# Computed mutational analysis of a nanobody against a malonyltransferase helical surface

The binder covered a mostly helical surface of [acyl-carrier-protein] S-malonyltransferase from Gammaproteobacteria, an enzyme that supplies malonyl groups for fatty acid synthesis. This surface combines acidic side chains, a small nonpolar patch, and a tryptophan bordered by lysine and glutamines. All structures and outcomes here were computed from a model's scoring of the interface; none was measured.

Target sequence (possibly one domain of the protein): MKKFAMVFPGQGSQSVGMLAELATEYPIIIETFNQASDVLGYDLWKLVQQGPAEELNKTWQTQPALLAASVAIYRVWQENILI

Starting nanobody sequence: QVQLVESGGGLVQAGGSLRLSCAASGNSFRSYIMGWYRQTPGSQRELVATIIIYRDGSAGNTNYVDSVKGRFTISGDNAKNTVYLQMSSLKPEDTAVYYCNLARYDARYGRDINYWGQGTQVTVSS

Numbering is sequential along each chain. In the starting design, CDR1 and CDR2 of the binder lay over target residues from Ala20 to Gln50, while CDR3 reached Pro27 and Glu79. Each mutant below was compared with the parent, meaning the best design so far.

## 1. Isoleucine in place of Ala107

Ala107, in CDR3 of the binder, had no steady contact with the target. The mutation was predicted to be neutral, and the parent was retained. Ile107 packed against target Gln35. A nonpolar side chain resting on a polar one probably gained little.

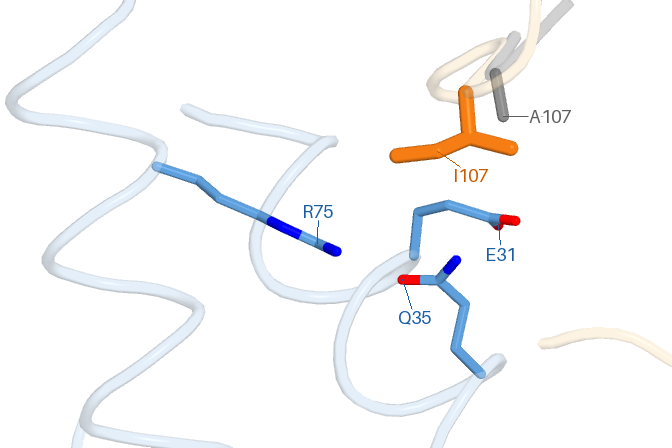
Isoleucine in place of binder Ala107 (old side chain gray, new one orange), with target Glu31, Gln35 and Arg75 in blue. In every panel, a dashed line is a polar contact in that particular model; the text counts only contacts that most of the models share.

## 2. Mutations at Arg30, Ile33, Arg55 and Tyr105

This mutant combined tyrosine in place of Arg30, threonine in place of Ile33, glutamine in place of Arg55 and lysine in place of Tyr105. In the parent, Arg30 formed salt bridges with target Glu31 and Asp38, and Ile33 packed on Thr24, Pro27 and Ile30. Arg55 paired with Asp38 and hydrogen-bonded to Asn34, and Tyr105 contacted Pro27, Ile28, Glu31 and Glu79.

The combination was predicted to be strongly deleterious, and the parent was retained. The model gave no reliable placement, so new contacts cannot be described. Losing two arginines that faced acidic residues may have contributed, but the mutations were not separated.

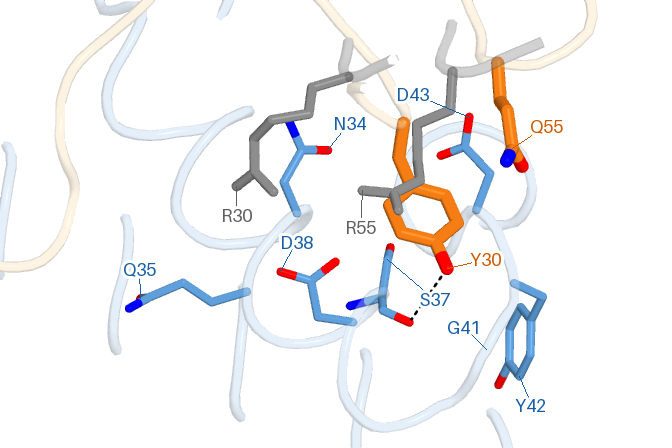
Tyrosine in place of binder Arg30 and glutamine in place of Arg55, with target Asn34, Gln35, Ser37, Asp38, Gly41, Tyr42 and Asp43.

## 3. Tryptophan in place of Asp112

Asp112, in CDR3, packed against target Pro27. Its replacement was predicted to be deleterious, leaving the parent unchanged. The new complex could not be placed with confidence. Tryptophan is much larger than aspartate, and its bulk may have been hard to accommodate.

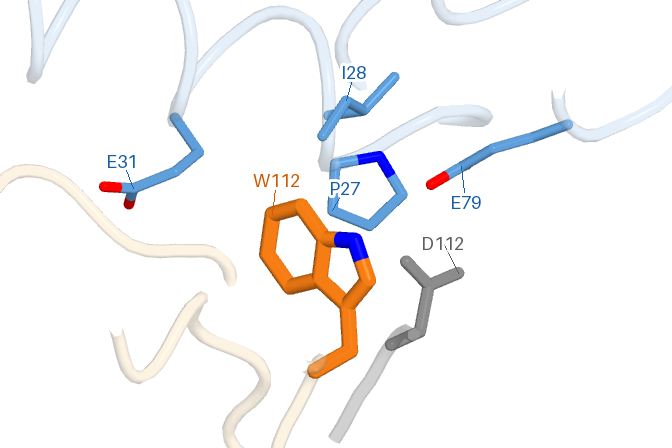
Tryptophan in place of binder Asp112, with target Pro27, Ile28, Glu31 and Glu79.

## 4. Valine in place of Ser31

Ser31, in CDR1, hydrogen-bonded through its backbone to target Asn34. Valine here was predicted to be deleterious, and the parent stood. No dependable pose emerged. The lost bond was not one made by the serine side chain, so the likelier problem was a bulkier, nonpolar group in a polar setting.

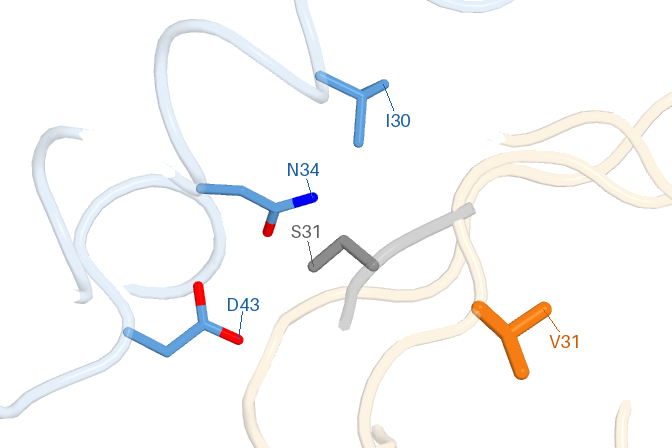
Valine in place of binder Ser31, laid onto the earlier design's pose, with target Ile30, Asn34 and Asp43.

## 5. Glutamine in place of Ile52

Ile52, in CDR2, packed on target Ala23, Thr24, Ile30 and Trp45. The mutation was predicted to be beneficial, and this mutant became the parent. Gln52 kept its packing on Trp45 and added a hydrogen bond to it, while binder Tyr54 gained one to Gln50. Ile33 lost its packing on Pro27, and Asn61 its packing on Gln49. The new polar contacts may have outweighed the lost nonpolar ones.

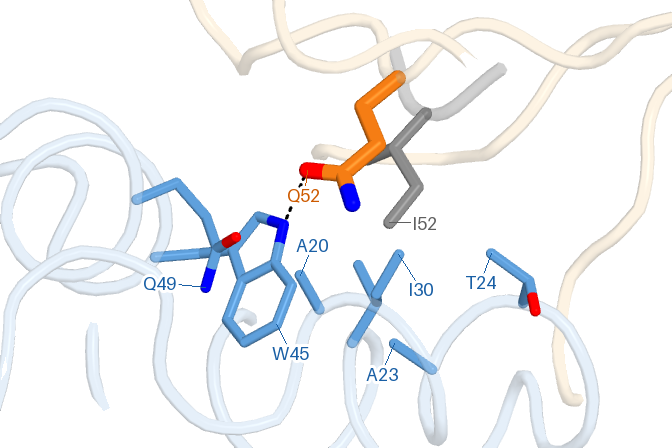
Glutamine in place of binder Ile52, with target Ala20, Ala23, Thr24, Ile30, Trp45 and Gln49.

## 6. Leucine in place of Gln52

The newly introduced Gln52 packed on and hydrogen-bonded to target Trp45. Leucine was predicted to be deleterious in this parent, which was therefore kept. Leu52 still packed on Trp45, but its side chain could not hydrogen-bond. The Tyr54 bond to Gln50 and the Tyr105 packing on Pro27 also disappeared. Lost polar contacts are a plausible reason in this background.

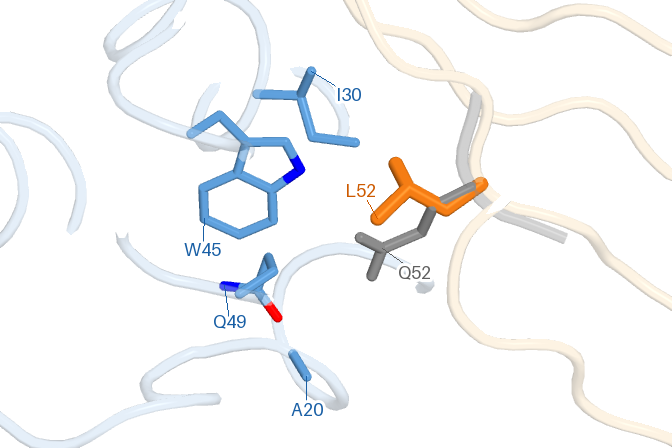
Leucine in place of binder Gln52, with target Ala20, Ile30, Trp45 and Gln49.

## 7. Tryptophan in place of Arg104

Arg104, in CDR3, only grazed target Pro27. The mutation was predicted to be deleterious, and the parent was retained. Trp104 touched Pro27 just as lightly. Ala107 gained packing on Glu31, but Ile33 lost Thr24, Tyr54 lost its hydrogen bond to Gln50, and Tyr105 lost its packing on Glu79. The larger side chain may have disturbed its neighbors without earning a contact of its own.

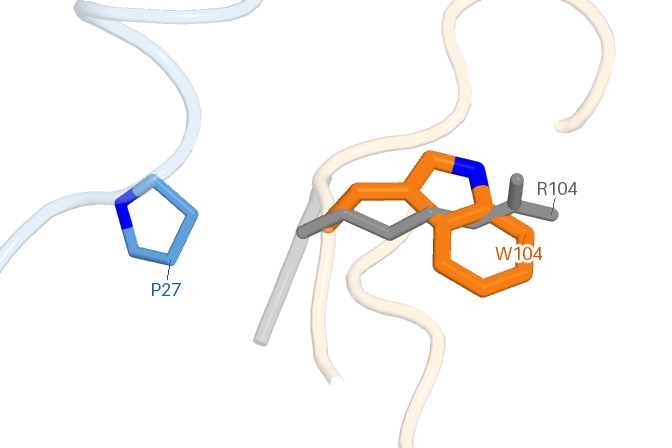
Tryptophan in place of binder Arg104, with target Pro27.

## 8. Leucine in place of Gly110

Gly110, in CDR3, sat at the margin of the interface near target Glu79. Leucine was predicted to be neutral and was not carried forward. It came no closer to Glu79, and the Tyr54 hydrogen bond to Gln50 was lost. A nonpolar side chain beside an acidic one probably had little to gain.

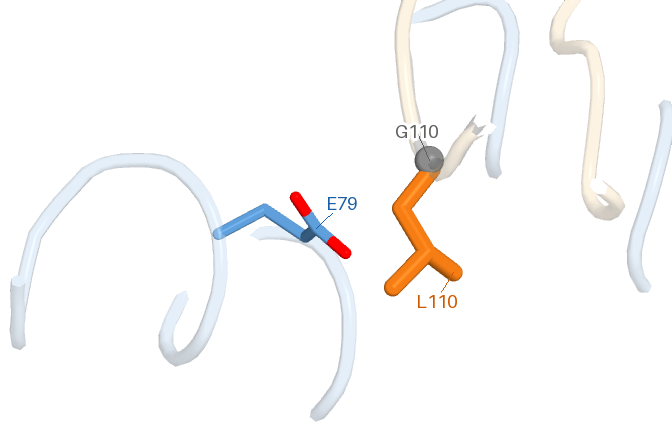
Leucine in place of binder Gly110, with target Glu79.

## 9. Aspartate in place of Arg30

Arg30, in CDR1, formed salt bridges with target Glu31 and Asp38 and packed on Asn34. Reversing its charge was nevertheless predicted to be neutral, and the parent was retained. Asp30 merely brushed Asn34. Ser31 exchanged its backbone hydrogen bond to Asn34 for another bond to that residue, and Arg55 packed on Asn34 but lost a hydrogen bond to it and its packing on Ser37. These contacts do not explain why losing the salt bridges cost so little.

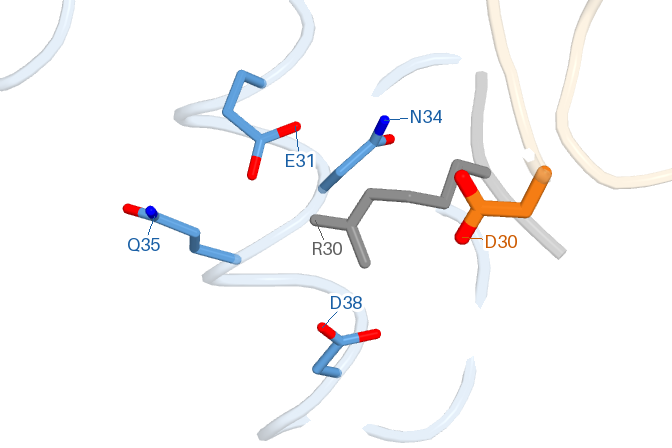
Aspartate in place of binder Arg30, with target Glu31, Asn34, Gln35 and Asp38.

## 10. Mutations at Ser31, Tyr54, Tyr105 and Asp112

This mutant carried tryptophan in place of Ser31, tryptophan in place of Tyr54, isoleucine in place of Tyr105 and valine in place of Asp112. Ser31 had hydrogen-bonded to target Asn34 and Asp43. Tyr54 packed on Trp45, Lys46, Gln49 and Gln50 and hydrogen-bonded to Gln50. Tyr105 hydrogen-bonded to Glu79 and packed around Pro27, and Asp112 also packed on Pro27.

Together the mutations were predicted to be strongly deleterious, so the parent remained. No trustworthy pose was obtained. Loss of polar groups at several contacting positions is a possible reason, though no single mutation can be blamed.

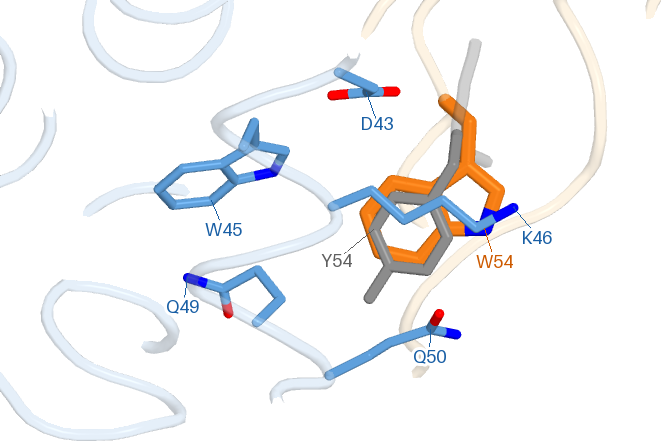
Tryptophan in place of binder Tyr54, with target Asp43, Trp45, Lys46, Gln49 and Gln50.

## 11. Mutations at Tyr32, Ile33, Tyr54 and Arg104

Here histidine stood in place of Tyr32, valine in place of Ile33, phenylalanine in place of Tyr54 and tyrosine in place of Arg104. Tyr32 had skimmed target Ile30, Ile33 had packed on Thr24 and Ile30, Tyr54 had covered Trp45 and its neighbors, and Arg104 had grazed Pro27.

The set was predicted to be beneficial and became the parent. Phe54 retained the packing on Trp45, Lys46, Gln49 and Gln50 but not the hydrogen bond to Gln50. Val33 touched Ala23 and Ile30 lightly, while His32 and Tyr104 remained peripheral. Gln52 gained packing and a hydrogen bond at Gln49, and Ser31 packed on Trp45; Arg55 lost a hydrogen bond to Asn34. The added contacts around Trp45 and Gln49 may have helped, but the mutations were not isolated.

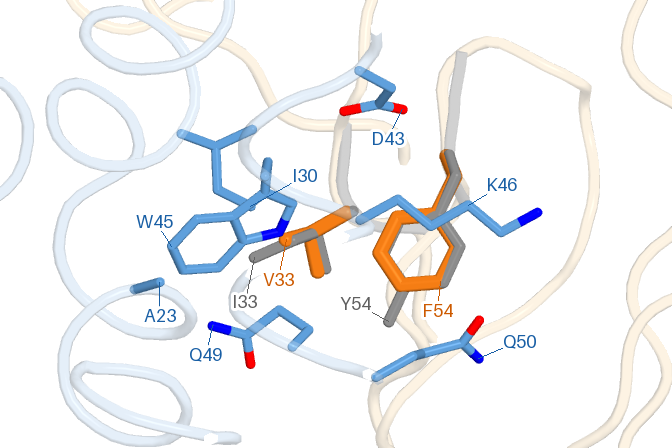
Phenylalanine in place of binder Tyr54 and valine in place of Ile33, with target Ala23, Ile30, Asp43, Trp45, Lys46, Gln49 and Gln50.

## 12. Mutations at Ser28, Arg30, Gln52 and Phe54

This mutant had leucine in place of Ser28, glycine in place of Arg30, isoleucine in place of Gln52 and tyrosine in place of Phe54. Ser28 had no steady target contact. Arg30 held its salt bridges to Glu31 and Asp38, Gln52 bonded to Trp45 and Gln49, and Phe54 packed around Trp45.

The combination was predicted to be strongly deleterious, and the parent was kept. Gly30 only skimmed Asn34, and Ile52 packed on Thr24 and Trp45. Tyr54 preserved the phenylalanine's packing, while Ser31 lost its contacts with Asp43 and Trp45. Removing the charged Arg30 side chain may have contributed, though the combination hides each share.

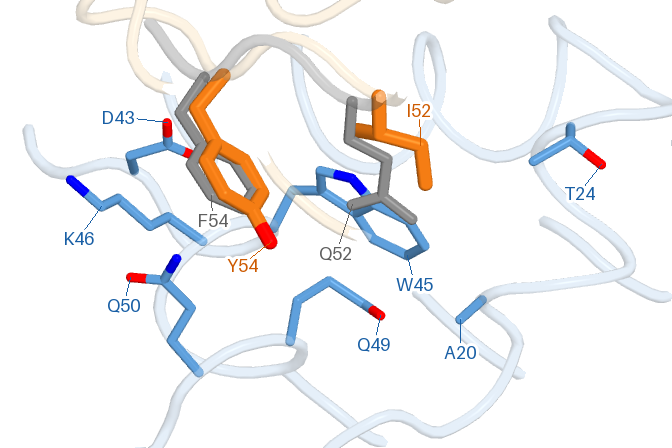
Tyrosine in place of binder Phe54 and isoleucine in place of Gln52, with target Ala20, Thr24, Asp43, Trp45, Lys46, Gln49 and Gln50.

## 13. Tyrosine in place of Arg30

Arg30 again bridged target Glu31 and Asp38 and packed on Asn34. This single mutation was predicted to be strongly deleterious, and the parent was retained. Tyr30 kept the packing on Asn34 but not the salt bridges. Ser31 lost its packing on Trp45, and Gln52 its hydrogen bond to Gln49. Lost charge pairing may have mattered, but it cannot be the whole explanation, since aspartate was tolerated here in an earlier parent.

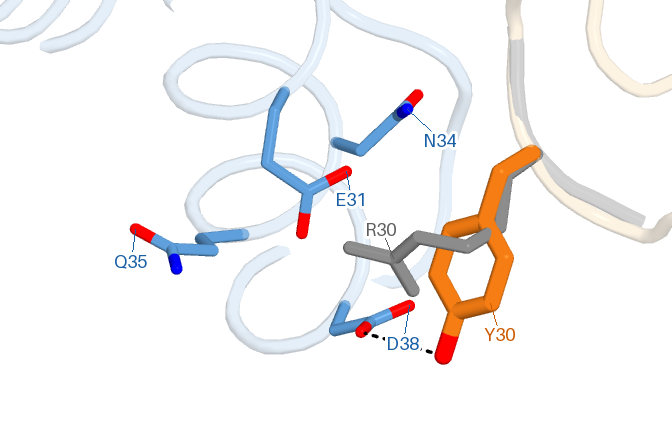
Tyrosine in place of binder Arg30, with target Glu31, Asn34, Gln35 and Asp38.

## 14. Mutations at Met34, Gln52, Tyr109 and Asn114

Valine in place of Met34, isoleucine in place of Gln52, leucine in place of Tyr109 and histidine in place of Asn114 were combined. Only Gln52 had steady target contacts, packing on and hydrogen-bonding to Trp45 and Gln49.

The mutant was predicted to be neutral, and the parent was retained. Ile52 packed on Gln49 alone, and His114 just reached Glu25. Val33 gained packing on Ala23 and Thr24, and Ser31 a hydrogen bond to Asn34, whereas Arg30 lost its target contacts. These gains and losses may have offset one another.

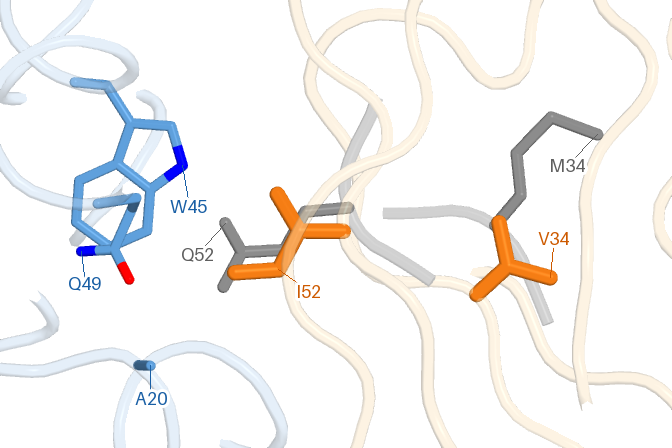
Isoleucine in place of binder Gln52 and valine in place of Met34, with target Ala20, Trp45 and Gln49.

## 15. Leucine in place of Tyr109

Tyr109, in CDR3, had no steady contact with the target. Leucine alone was predicted to be neutral, and the parent stayed in place. Leu109 also made no steady contact, consistent with a position outside the working interface.

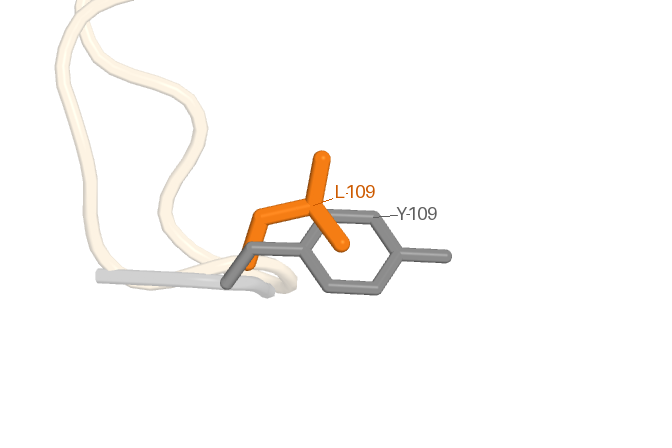
Leucine in place of binder Tyr109, with no target residue close enough to be drawn.

## 16. Mutations at Arg30, Ser31, Phe54 and Ala107

The mutations were glycine in place of Arg30, aspartate in place of Ser31, methionine in place of Phe54 and valine in place of Ala107. Arg30 supplied the salt bridges to Glu31 and Asp38, Ser31 contacted Asn34, Asp43 and Trp45, Phe54 packed across Trp45 to Gln50, and Ala107 grazed Glu31 and Gln35.

This mutant was predicted to be deleterious, leaving the parent unchanged. Gly30 barely reached Asn34. Asp31 kept the backbone bond to Asn34 and the packing on Trp45, but placed a negative charge near Asp43. Met54 packed only on Trp45 and Lys46, and Val107 remained marginal. Repulsion between the like charges is one plausible contributor among several.

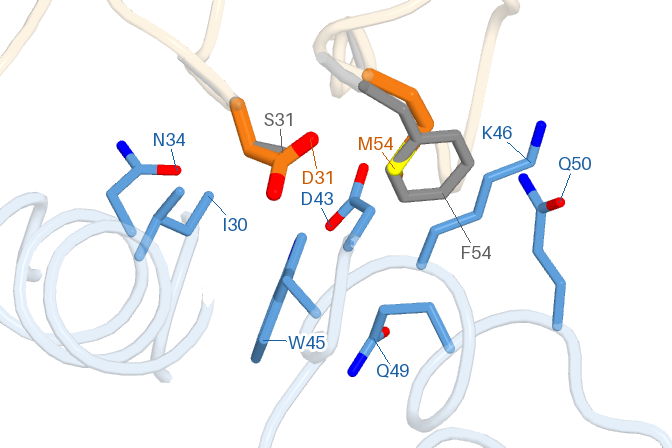
Methionine in place of binder Phe54 and aspartate in place of Ser31, with target Ile30, Asn34, Asp43, Trp45, Lys46, Gln49 and Gln50.

## 17. Mutations at Gln52, Arg55, Ser58 and Tyr104

Glycine in place of Gln52, tyrosine in place of Arg55, glutamine in place of Ser58 and threonine in place of Tyr104 were tested together. Gln52 contacted Trp45 and Gln49, Arg55 paired with Asp38 and bonded to Asn34 and Asp43, Ser58 hydrogen-bonded to Lys46, and Tyr104 brushed Pro27.

The combination was predicted to be deleterious, and the parent was retained. Gly52 lost steady contact altogether. Tyr55 kept much of the arginine's network, but only a hydrogen bond replaced the salt bridge to Asp38. Gln58 maintained the bond to Lys46, and Thr104 stayed peripheral. The missing side chain at position 52 and the lost charge at 55 are both credible causes.

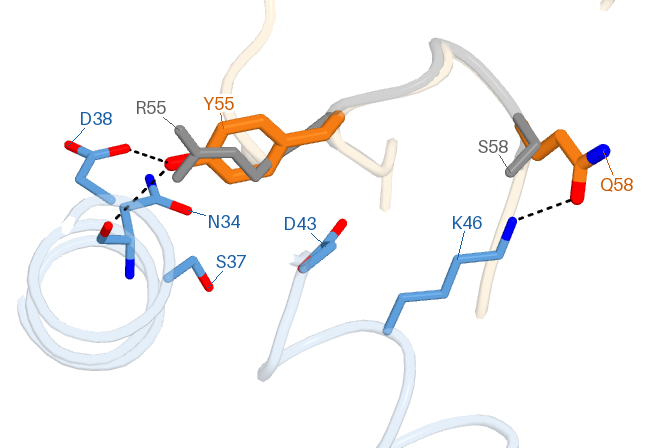
Tyrosine in place of binder Arg55 and glutamine in place of Ser58, with target Asn34, Ser37, Asp38, Asp43 and Lys46.

## 18. Leucine in place of Gln52

Gln52 packed on and hydrogen-bonded to target Trp45 and Gln49. In this parent, leucine was predicted to be beneficial, and the mutant became the new parent. Leu52 packed on both residues without the hydrogen bonds. Val33 and Thr50 gained packing on Thr24, and Arg55 a hydrogen bond to Asn34, while Ser31 lost its contacts with Asp43 and Trp45. Improved nonpolar packing may explain the gain. The same mutation had been deleterious before the changes at positions 32, 33, 54 and 104, so its effect appeared to depend on background.

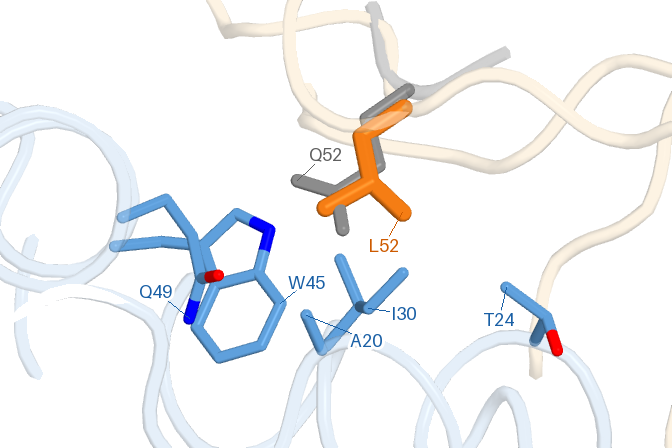
Leucine in place of binder Gln52, with target Ala20, Thr24, Ile30, Trp45 and Gln49.

## Overall best design

The mutant carrying Leu52 was the best overall. It differed from the starting design by His32, Val33, Leu52, Phe54 and Tyr104, and these mutations together were predicted to be strongly beneficial.

Best nanobody sequence: QVQLVESGGGLVQAGGSLRLSCAASGNSFRSHVMGWYRQTPGSQRELVATILIFRDGSAGNTNYVDSVKGRFTISGDNAKNTVYLQMSSLKPEDTAVYYCNLAYYDARYGRDINYWGQGTQVTVSS

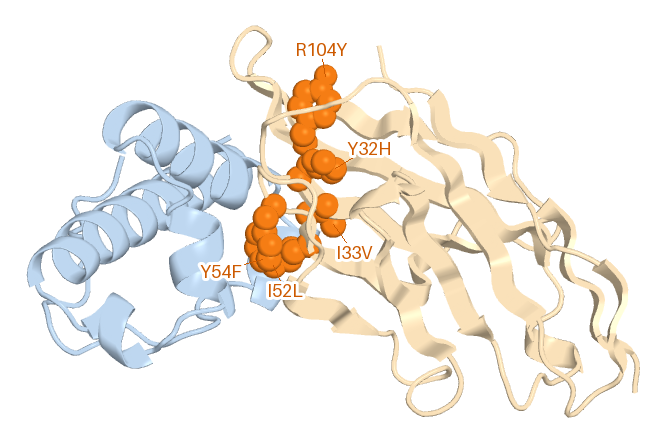
The whole final complex, with the target pale blue, the binder pale orange and the side chains that differ from the start as orange spheres.

## What this target favored in a binder

The predictions favored a flat aromatic side chain at binder position 54, over target Trp45, Lys46, Gln49 and Gln50. Phenylalanine served in the best design and tyrosine in earlier parents; tryptophan and methionine appeared only in losing combinations. Position 52 favored a side chain that packs on Trp45 and Gln49. Leucine was best in the last background and glutamine in an earlier one, so this choice should be retested whenever its neighbors change.

Arginine at 55 suited acidic Asp38 and the polar groups of Asn34, although its replacements were never tested alone. Arg30 also faced acidic residues. Tyrosine there was strongly disfavored, but the neutral result with aspartate leaves the value of its salt bridges uncertain. At position 31, small, polar serine was favored over valine; tryptophan and aspartate fared poorly only in combinations.

In CDR3, the predictions favored keeping Tyr105 against Pro27 and Glu79, with the caveat that it was changed only alongside other residues. They also favored avoiding tryptophan at 104 and 112. Positions 107, 109 and 110 offered little: the single mutations tried there were neutral. Asp56 and Asn61, which contacted Lys46 and the glutamines respectively, were never varied, so their importance remains untested.